User: The target is a DUF2116 family Zn-ribbon domain-containing protein from a Rikenellaceae bacterium, possibly just one domain of it: MRTKKQTKCYCLECGTELTGRKGKKFCNTDCKNKYNNRKNQTIRRYKEETINRLSRNYEILESLLMEKLPNMGLKELNSLGFDDNCFTIRTKENHGHDTRCCFDISYDITSNKIFNIKRKSLTKD

The starting binder is a nanobody: QVQLQESGGGLVQAGGSLRLSCAASGSSLSIKSAGWYRQAPGKQREFVAISVIPGSLPAGSVKGRFTISRDNAKNTVYLQMNSLEPEDTAVYYCNVFIERVLYWGQGTQVTVSA

Structure prediction before any mutation:
Amino acid sequence: MRTKKQTKCYCLECGTELTGRKGKKFCNTDCKNKYNNRKNQTIRRYKEETINRLSRNYEILESLLMEKLPNMGLKELNSLGFDDNCFTIRTKENHGHDTRCCFDISYDITSNKIFNIKRKSLTKD
Amino acid sequence: QVQLQESGGGLVQAGGSLRLSCAASGSSLSIKSAGWYRQAPGKQREFVAISVIPGSLPAGSVKGRFTISRDNAKNTVYLQMNSLEPEDTAVYYCNVFIERVLYWGQGTQVTVSA
């Protein structure tokens, strides 16, 4: 068993030099809680941002589907808040022409337009 | 059940302005999107503008002249029409998408005289 040496470690939250056992990360519970809360908030924010982008795309696609607008230029779609880098599934790729899904709505997309907006059947045999 | 009432149509000289209103009545509702369409005599109904908050998009033929807006607290959708031309003469219809249903208004006549 290696004898425990006093090694210089620093609190991950406040930066204060720590003393004590190897692997100590925080000077007290308050610092531990602050650090974990900030870390968890950051992780939650990243996930929420992606979910919000997908949700916005879904709202737009569903509205276009219901309004029976058969196609839309990509610049116009982006002006509605559509994020063409965000989708759930790519089901087909044909040299400059993708078929993608945002949850249960599929669409085709090229460099300058989106079209063929359809709701997928949610039931499978 | 949702009922839509359009208003604000009428006769206006070319170059003039009108503001159409479309009020939704019924139980407490959340409008997901709203649209304006128009139909001139002898023509098919055509898209004018759509609102999916916060974004909105006019049709190319009316870009820069027509603006769609909403007041969600009043469940009312508006179409501001500026620089009106005789070619804008038509019956204007609003619709609203609520939950899974698209509701249509009865239409309001807009007539633009030369």

Where do they meet?

Model: The site is mostly helical, spanning the target's R56 to E67 and E76 to L80, with L69, M72 and G81 nearby. The nanobody approaches it with all three CDR loops and with framework residues Y37 and F47. Numbering runs sequentially along each chain, without an antibody scheme. Every structure and outcome here is a computed view of the interface, not a laboratory measurement. Each candidate is compared with the reference, the best design so far.

User: Explain what K32→R does to the nanobody's binding.

Model: It leaves predicted binding about unchanged. In CDR1, K32 forms a salt bridge with the target's E62, and arginine's broader charged group reaches E59 as well. The binder's P54 also settles against the target's R56. These extra contacts bring no clear advantage, so the starting design remains the reference.

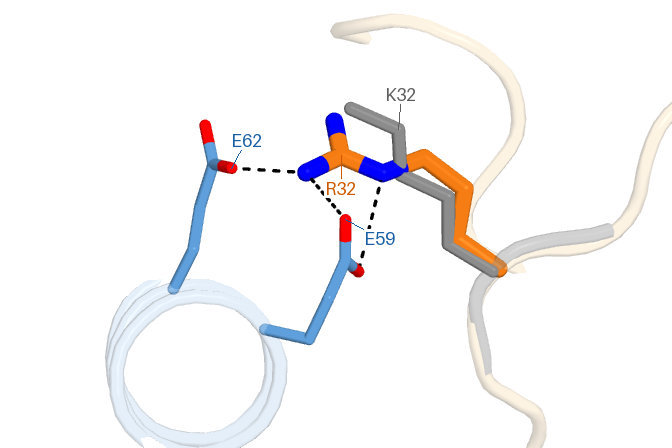
K32→R beside the target's E59 and E62, with the old side chain gray, the new one orange and target residues blue. These views use one predicted model apiece and draw its polar contacts as dashes; only those that persist from model to model count as bonds in the text.

User: How would you describe the impact of V52→T?

Model: Strongly negative, most likely. V52, in CDR2, rests against the target's I60, and its backbone hydrogen-bonds to the target's R56. Threonine has nearly the same shape but swaps a methyl for a hydroxyl, and no reliable complex emerges. This spot probably needs a nonpolar side chain.

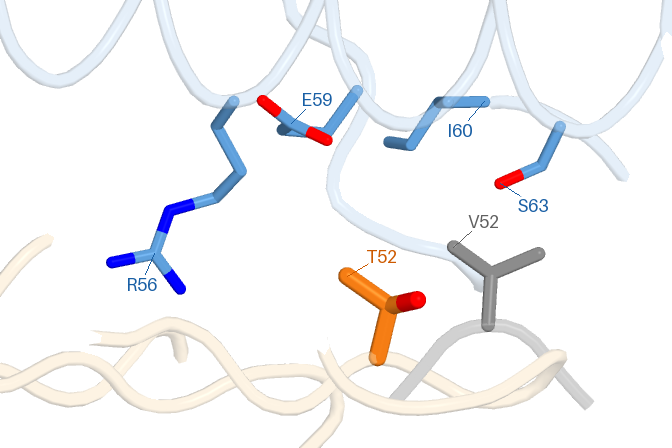
V52→T with the target's R56, E59, I60 and S63.

User: Is the G55→V version a better binder than the reference?

Model: No, it's predicted to be poorer. G55, in CDR2, only grazes the target's R56, S79 and L80, yet valine makes the binder's placement uncertain. The loop may depend on glycine's small size or backbone freedom.

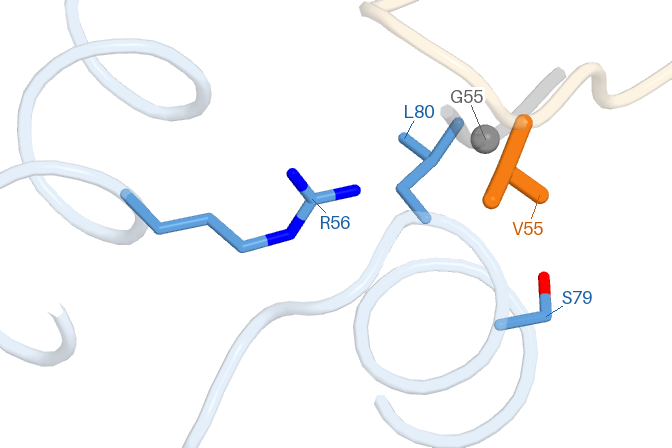
G55→V near the target's R56, S79 and L80.

User: Suppose S33→Y/N95→L goes in. What happens to binding?

Model: Predicted binding decreases sharply. S33 in CDR1 hydrogen-bonds to the target's S63, and N95 in CDR3 to its E67. Tyrosine is much bulkier than serine, and leucine's side chain cannot hydrogen-bond. The candidate has no dependable pose, and either substitution could be responsible.

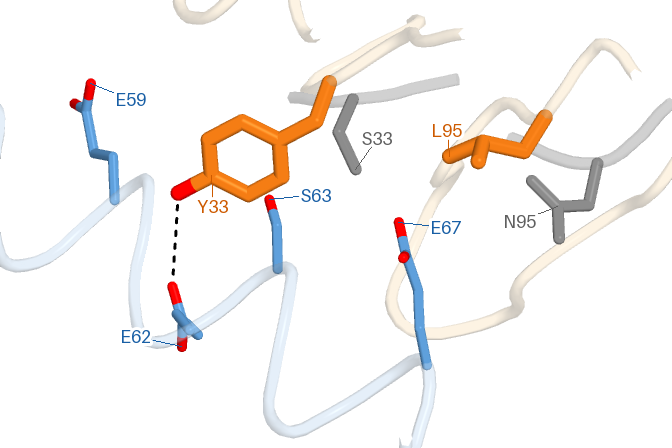
S33→Y/N95→L with the target's E59, E62, S63 and E67.

User: Explain what L102→I does.

Model: It leaves modelled binding much as it is. L102, in CDR3, lies against the target's M66. Isoleucine keeps that hydrophobic contact and also touches E67, while the binder's L57 loses the target's L80. Either isomer seems to serve, and leucine stays.

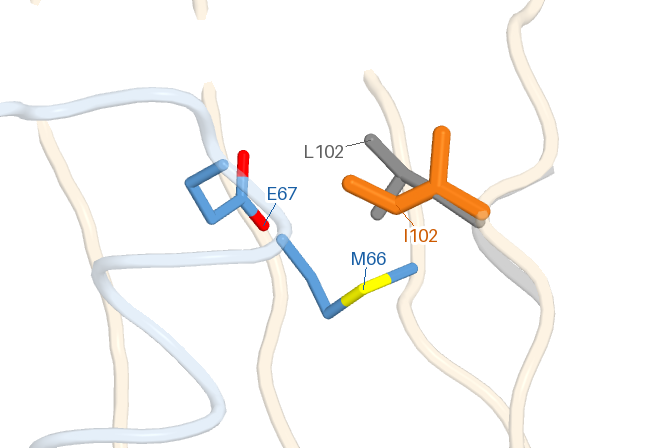
L102→I beside the target's M66 and E67.

User: What is the impact of P54→A?

Model: Negligible, most likely. In CDR2, proline just brushes the target's R56, while alanine lightly touches R56, S79, L80 and G81. The binder's V52 shifts from the target's I60 to L80, and the binder's L57 loses that L80 contact. Proline's rigid ring appears dispensable, but the reference stands.

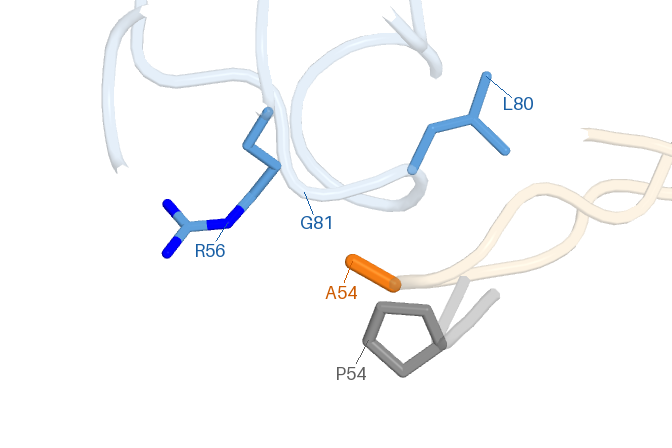
P54→A near the target's R56, L80 and G81.

User: Does K32→S/L102→Y make a better binder than the reference?

Model: No, a much poorer one is predicted, with no trustworthy docking. Serine lacks the charge that pairs K32 with the target's E62, and tyrosine puts a large ring where leucine meets the target's M66. Lost attraction and crowding are both plausible, and this pair cannot separate them.

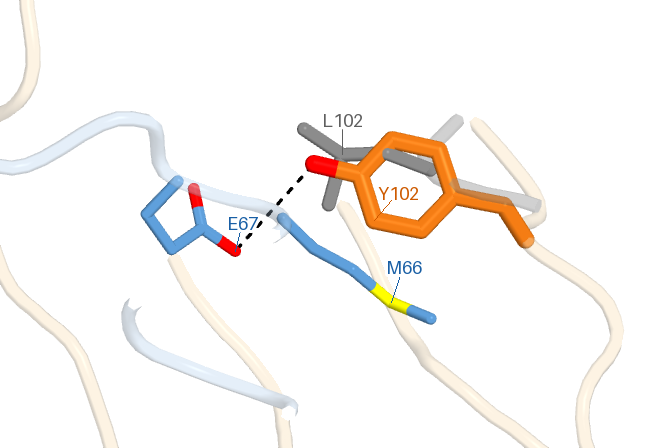
L102→Y, one of the two substitutions, with the target's M66 and E67.

User: What happens to binding with G55→W?

Model: It is expected to fall steeply. The largest side chain replaces a glycine lying close to the target's R56, S79 and L80, and the complex is no longer well defined. Together with valine, this suggests the position tolerates little bulk.

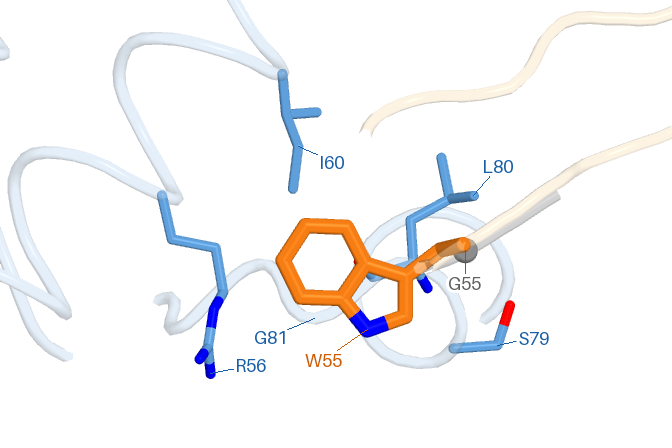
G55→W among the target's R56, I60, S79, L80 and G81.

User: Explain what S56→R does to binding.

Model: It severely impairs predicted binding. The binder's S56, in CDR2, makes only glancing contact with the target's S79 and L80, and the arginine version has no convincing pose. Such light contacts don't explain the loss, though a long, charged side chain may suit this uncharged patch poorly.

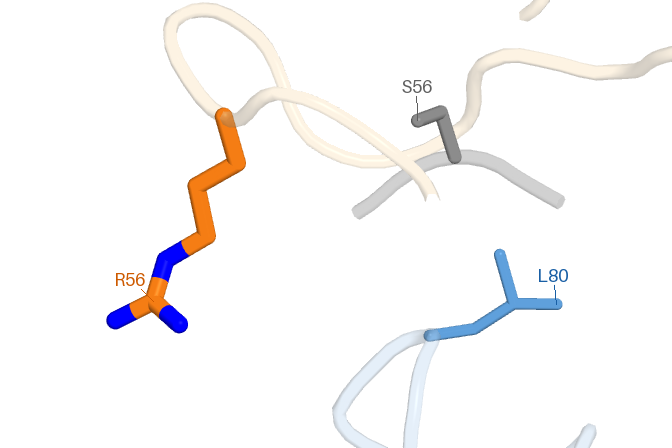
S56→R laid onto the reference's pose, beside the target's L80.

User: How would you describe the effect of I50→V?

Model: Very negative, most likely. I50, in CDR2, leans on the target's E67. Valine is only one carbon smaller, yet the binding arrangement becomes uncertain. That carbon may help fill the interface, but one contact hardly accounts for so large a drop.

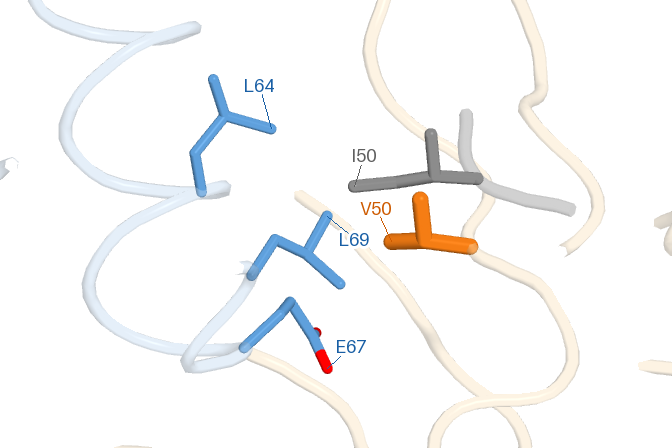
I50→V with the target's L64, E67 and L69.

User: Is the N95→Y version better than the reference?

Model: No, it's modelled as far poorer, without a settled pose. Asparagine's compact amide hydrogen-bonds to the target's E67, which the binder's Y37 also engages. Tyrosine can donate a hydrogen bond too, but its hydroxyl sits much farther out, probably too far for this arrangement.

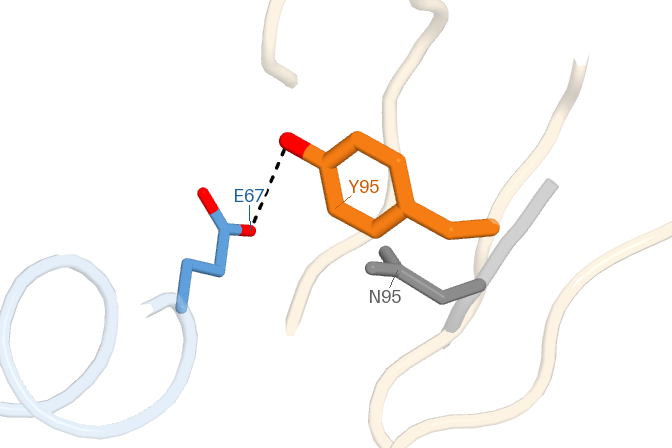
N95→Y beside the target's E67.

User: Suppose S33→L/I53→L goes in. What happens?

Model: Predicted binding decreases greatly, and no reliable complex forms. Leucine at 33 removes the hydroxyl that bonds to the target's S63. I53, in CDR2, bonds to the target's R56 through its backbone, which leucine could in principle still do. That makes position 33 the likelier cause, though neither substitution is isolated.

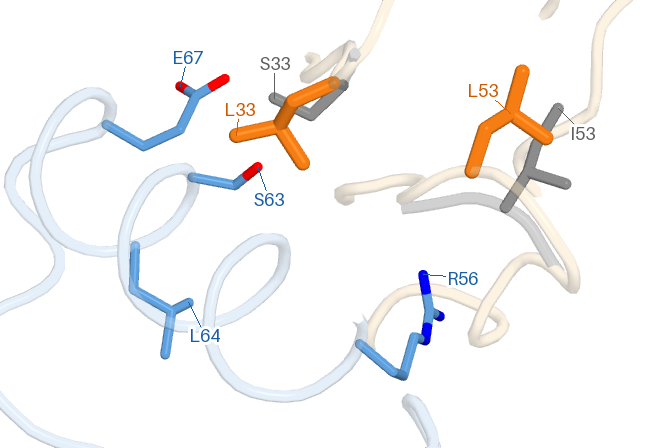
S33→L/I53→L laid onto the reference's pose, with the target's R56, S63, L64 and E67.

User: Explain what A34→G/F97→Y does.

Model: It greatly weakens modelled binding and leaves the pose unresolved. A34, in CDR1, scarcely meets the target's E67, whereas the ring of F97, in CDR3, covers the target's E62, S63 and M66. Glycine might loosen the nanobody's structure, or the added hydroxyl might fit badly. The two effects can't be told apart.

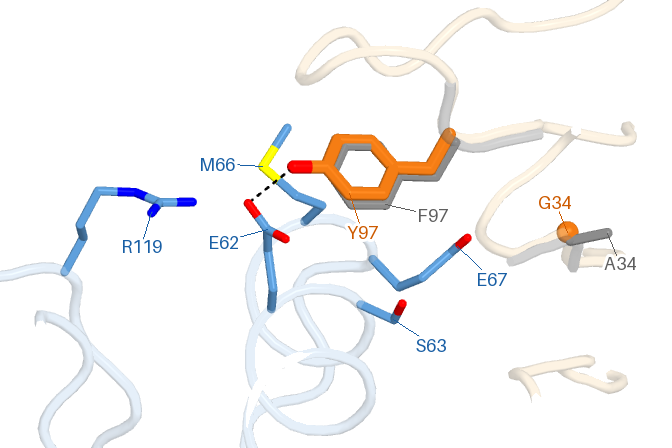
A34→G/F97→Y with the target's E62, S63, M66, E67 and R119.

User: What impact does N95→Q have?

Model: A strongly negative one, most likely. Glutamine keeps the amide that asparagine offers the target's E67 and adds just one methylene, yet no dependable pose remains. As with tyrosine, the inference is that this hydrogen bond needs the right reach as well as the right chemistry.

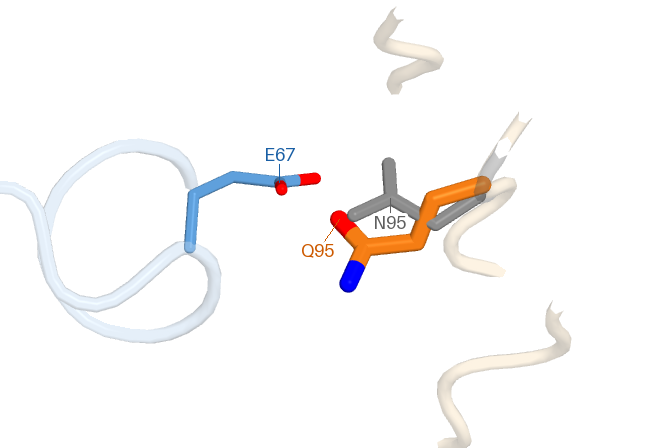
N95→Q beside the target's E67.

User: Is the P54→S version a better binder than the reference?

Model: Yes, it's predicted to be better, and it becomes the reference. Where proline only skims the target's R56, serine hydrogen-bonds to the backbone of the target's L80. The binder's V52 again moves from the target's I60 to L80. Alanine produces that same shift without a gain, so the hydroxyl probably makes the difference.

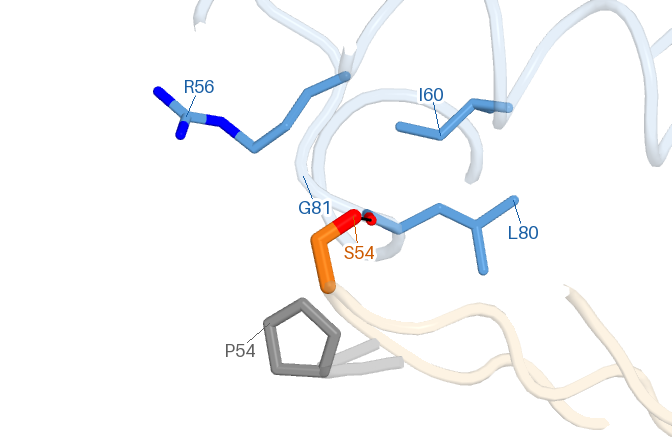
P54→S with the target's R56, I60, L80 and G81.

User: What happens to binding if I50→V/F97→L is added?

Model: Predicted binding decreases, so the P54→S design remains the reference. Residue 50 trades the target's E67 for L69. Leucine at 97 keeps the target's M66 but loses E62 and S63, covering less of the helix than the flat ring does. Both may contribute. Valine does allow a defined pose here, so its effect seems to depend on the surrounding sequence.

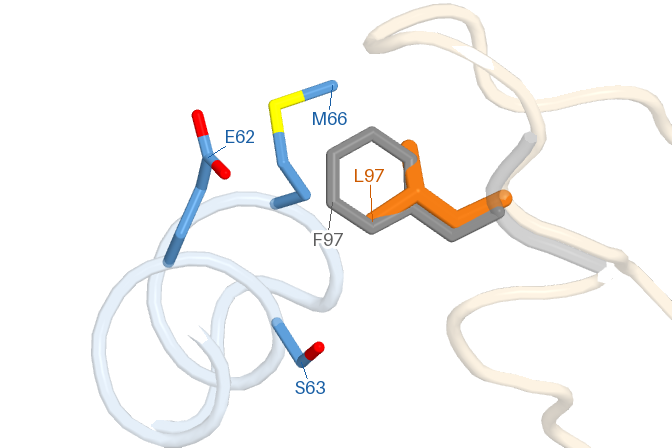
F97→L, one of the two substitutions, with the target's E62, S63 and M66.

User: Explain what K32→R/G35→A does.

Model: It enhances predicted binding, and both substitutions carry into the new reference. Arginine again pairs with the target's E59 and E62, where lysine reaches only E62. Residue 35, in CDR1, has only faint contact with the target's E67 before and after. The binder's L102 gains contact with E67, while its I50 loses it. K32→R alone is neutral in the starting design, so alanine may matter, perhaps by stiffening the backbone, but neither is isolated in this background.

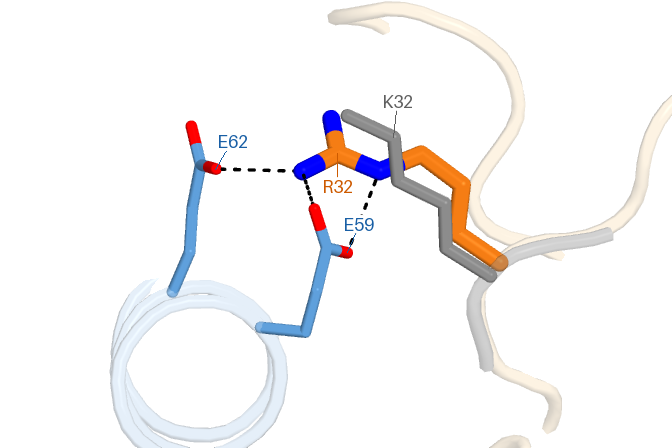
K32→R, one of the two substitutions, with the target's E59 and E62.

User: How would you describe the impact of L57→A?

Model: Positive, most likely, and this candidate becomes the reference. L57, in CDR2, rests on the target's M72, E76 and L80. Alanine gives up M72 but keeps the other two, and the binder's S56 gains a backbone-to-backbone hydrogen bond with the target's S79. The smaller side chain plausibly lets the loop settle closer.

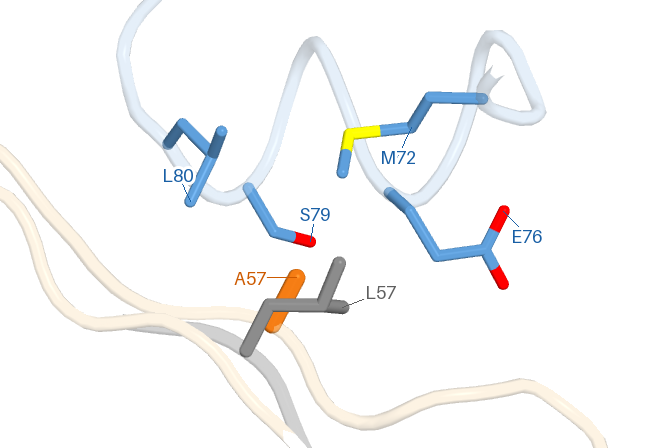
L57→A with the target's M72, E76, S79 and L80.

User: Which design comes out best overall?

Model: The one carrying K32→R/G35→A/P54→S/L57→A, which has a confidently modelled interface and is predicted to bind far better than the start: QVQLQESGGGLVQAGGSLRLSCAASGSSLSIRSAAWYRQAPGKQREFVAISVISGSAPAGSVKGRFTISRDNAKNTVYLQMNSLEPEDTAVYYCNVFIERVLYWGQGTQVTVSA

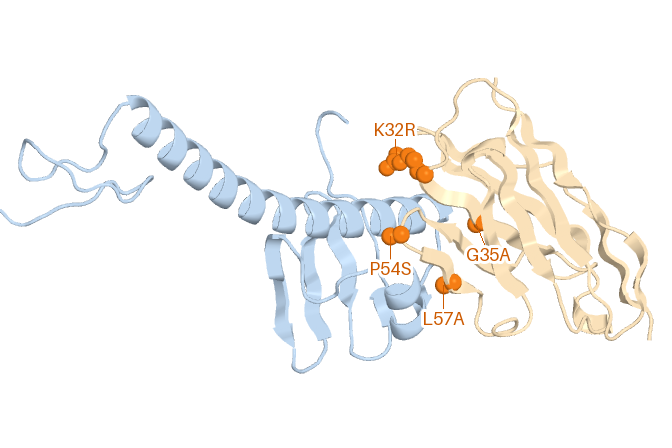
The whole final complex, with the target pale blue, the binder pale orange and the side chains that differ from the start as orange spheres.

User: So what does this target want from a binder?

Model: Along the target's E59 to E67 stretch, the predictions favor a positive side chain at binder position 32 facing E59 and E62, and a small hydroxyl at 33 for S63. The target's E67 takes hydrogen bonds from the binder's Y37 and N95, with asparagine's length preferred. Nonpolar contacts complete this face: the binder's F97 ring and a leucine or isoleucine at 102 cover the target's M66, and the binder's F47 meets the target's L69.

Around the target's S79 and L80, they favor a compact CDR2. The binder's hydrophobic I50 and V52 lie against L80, S54 and G55 hydrogen-bond to its backbone, and S56 bonds to the backbone of S79. A small alanine at 57 sits against the target's E76 and L80.

They disfavor bulk at binder positions 55 and 56, a polar group at 52, a shorter side chain at 50 and a longer one at 95. Large residues at 33, tyrosine at 102 and replacements for F97 also look risky, though that evidence comes only from paired substitutions.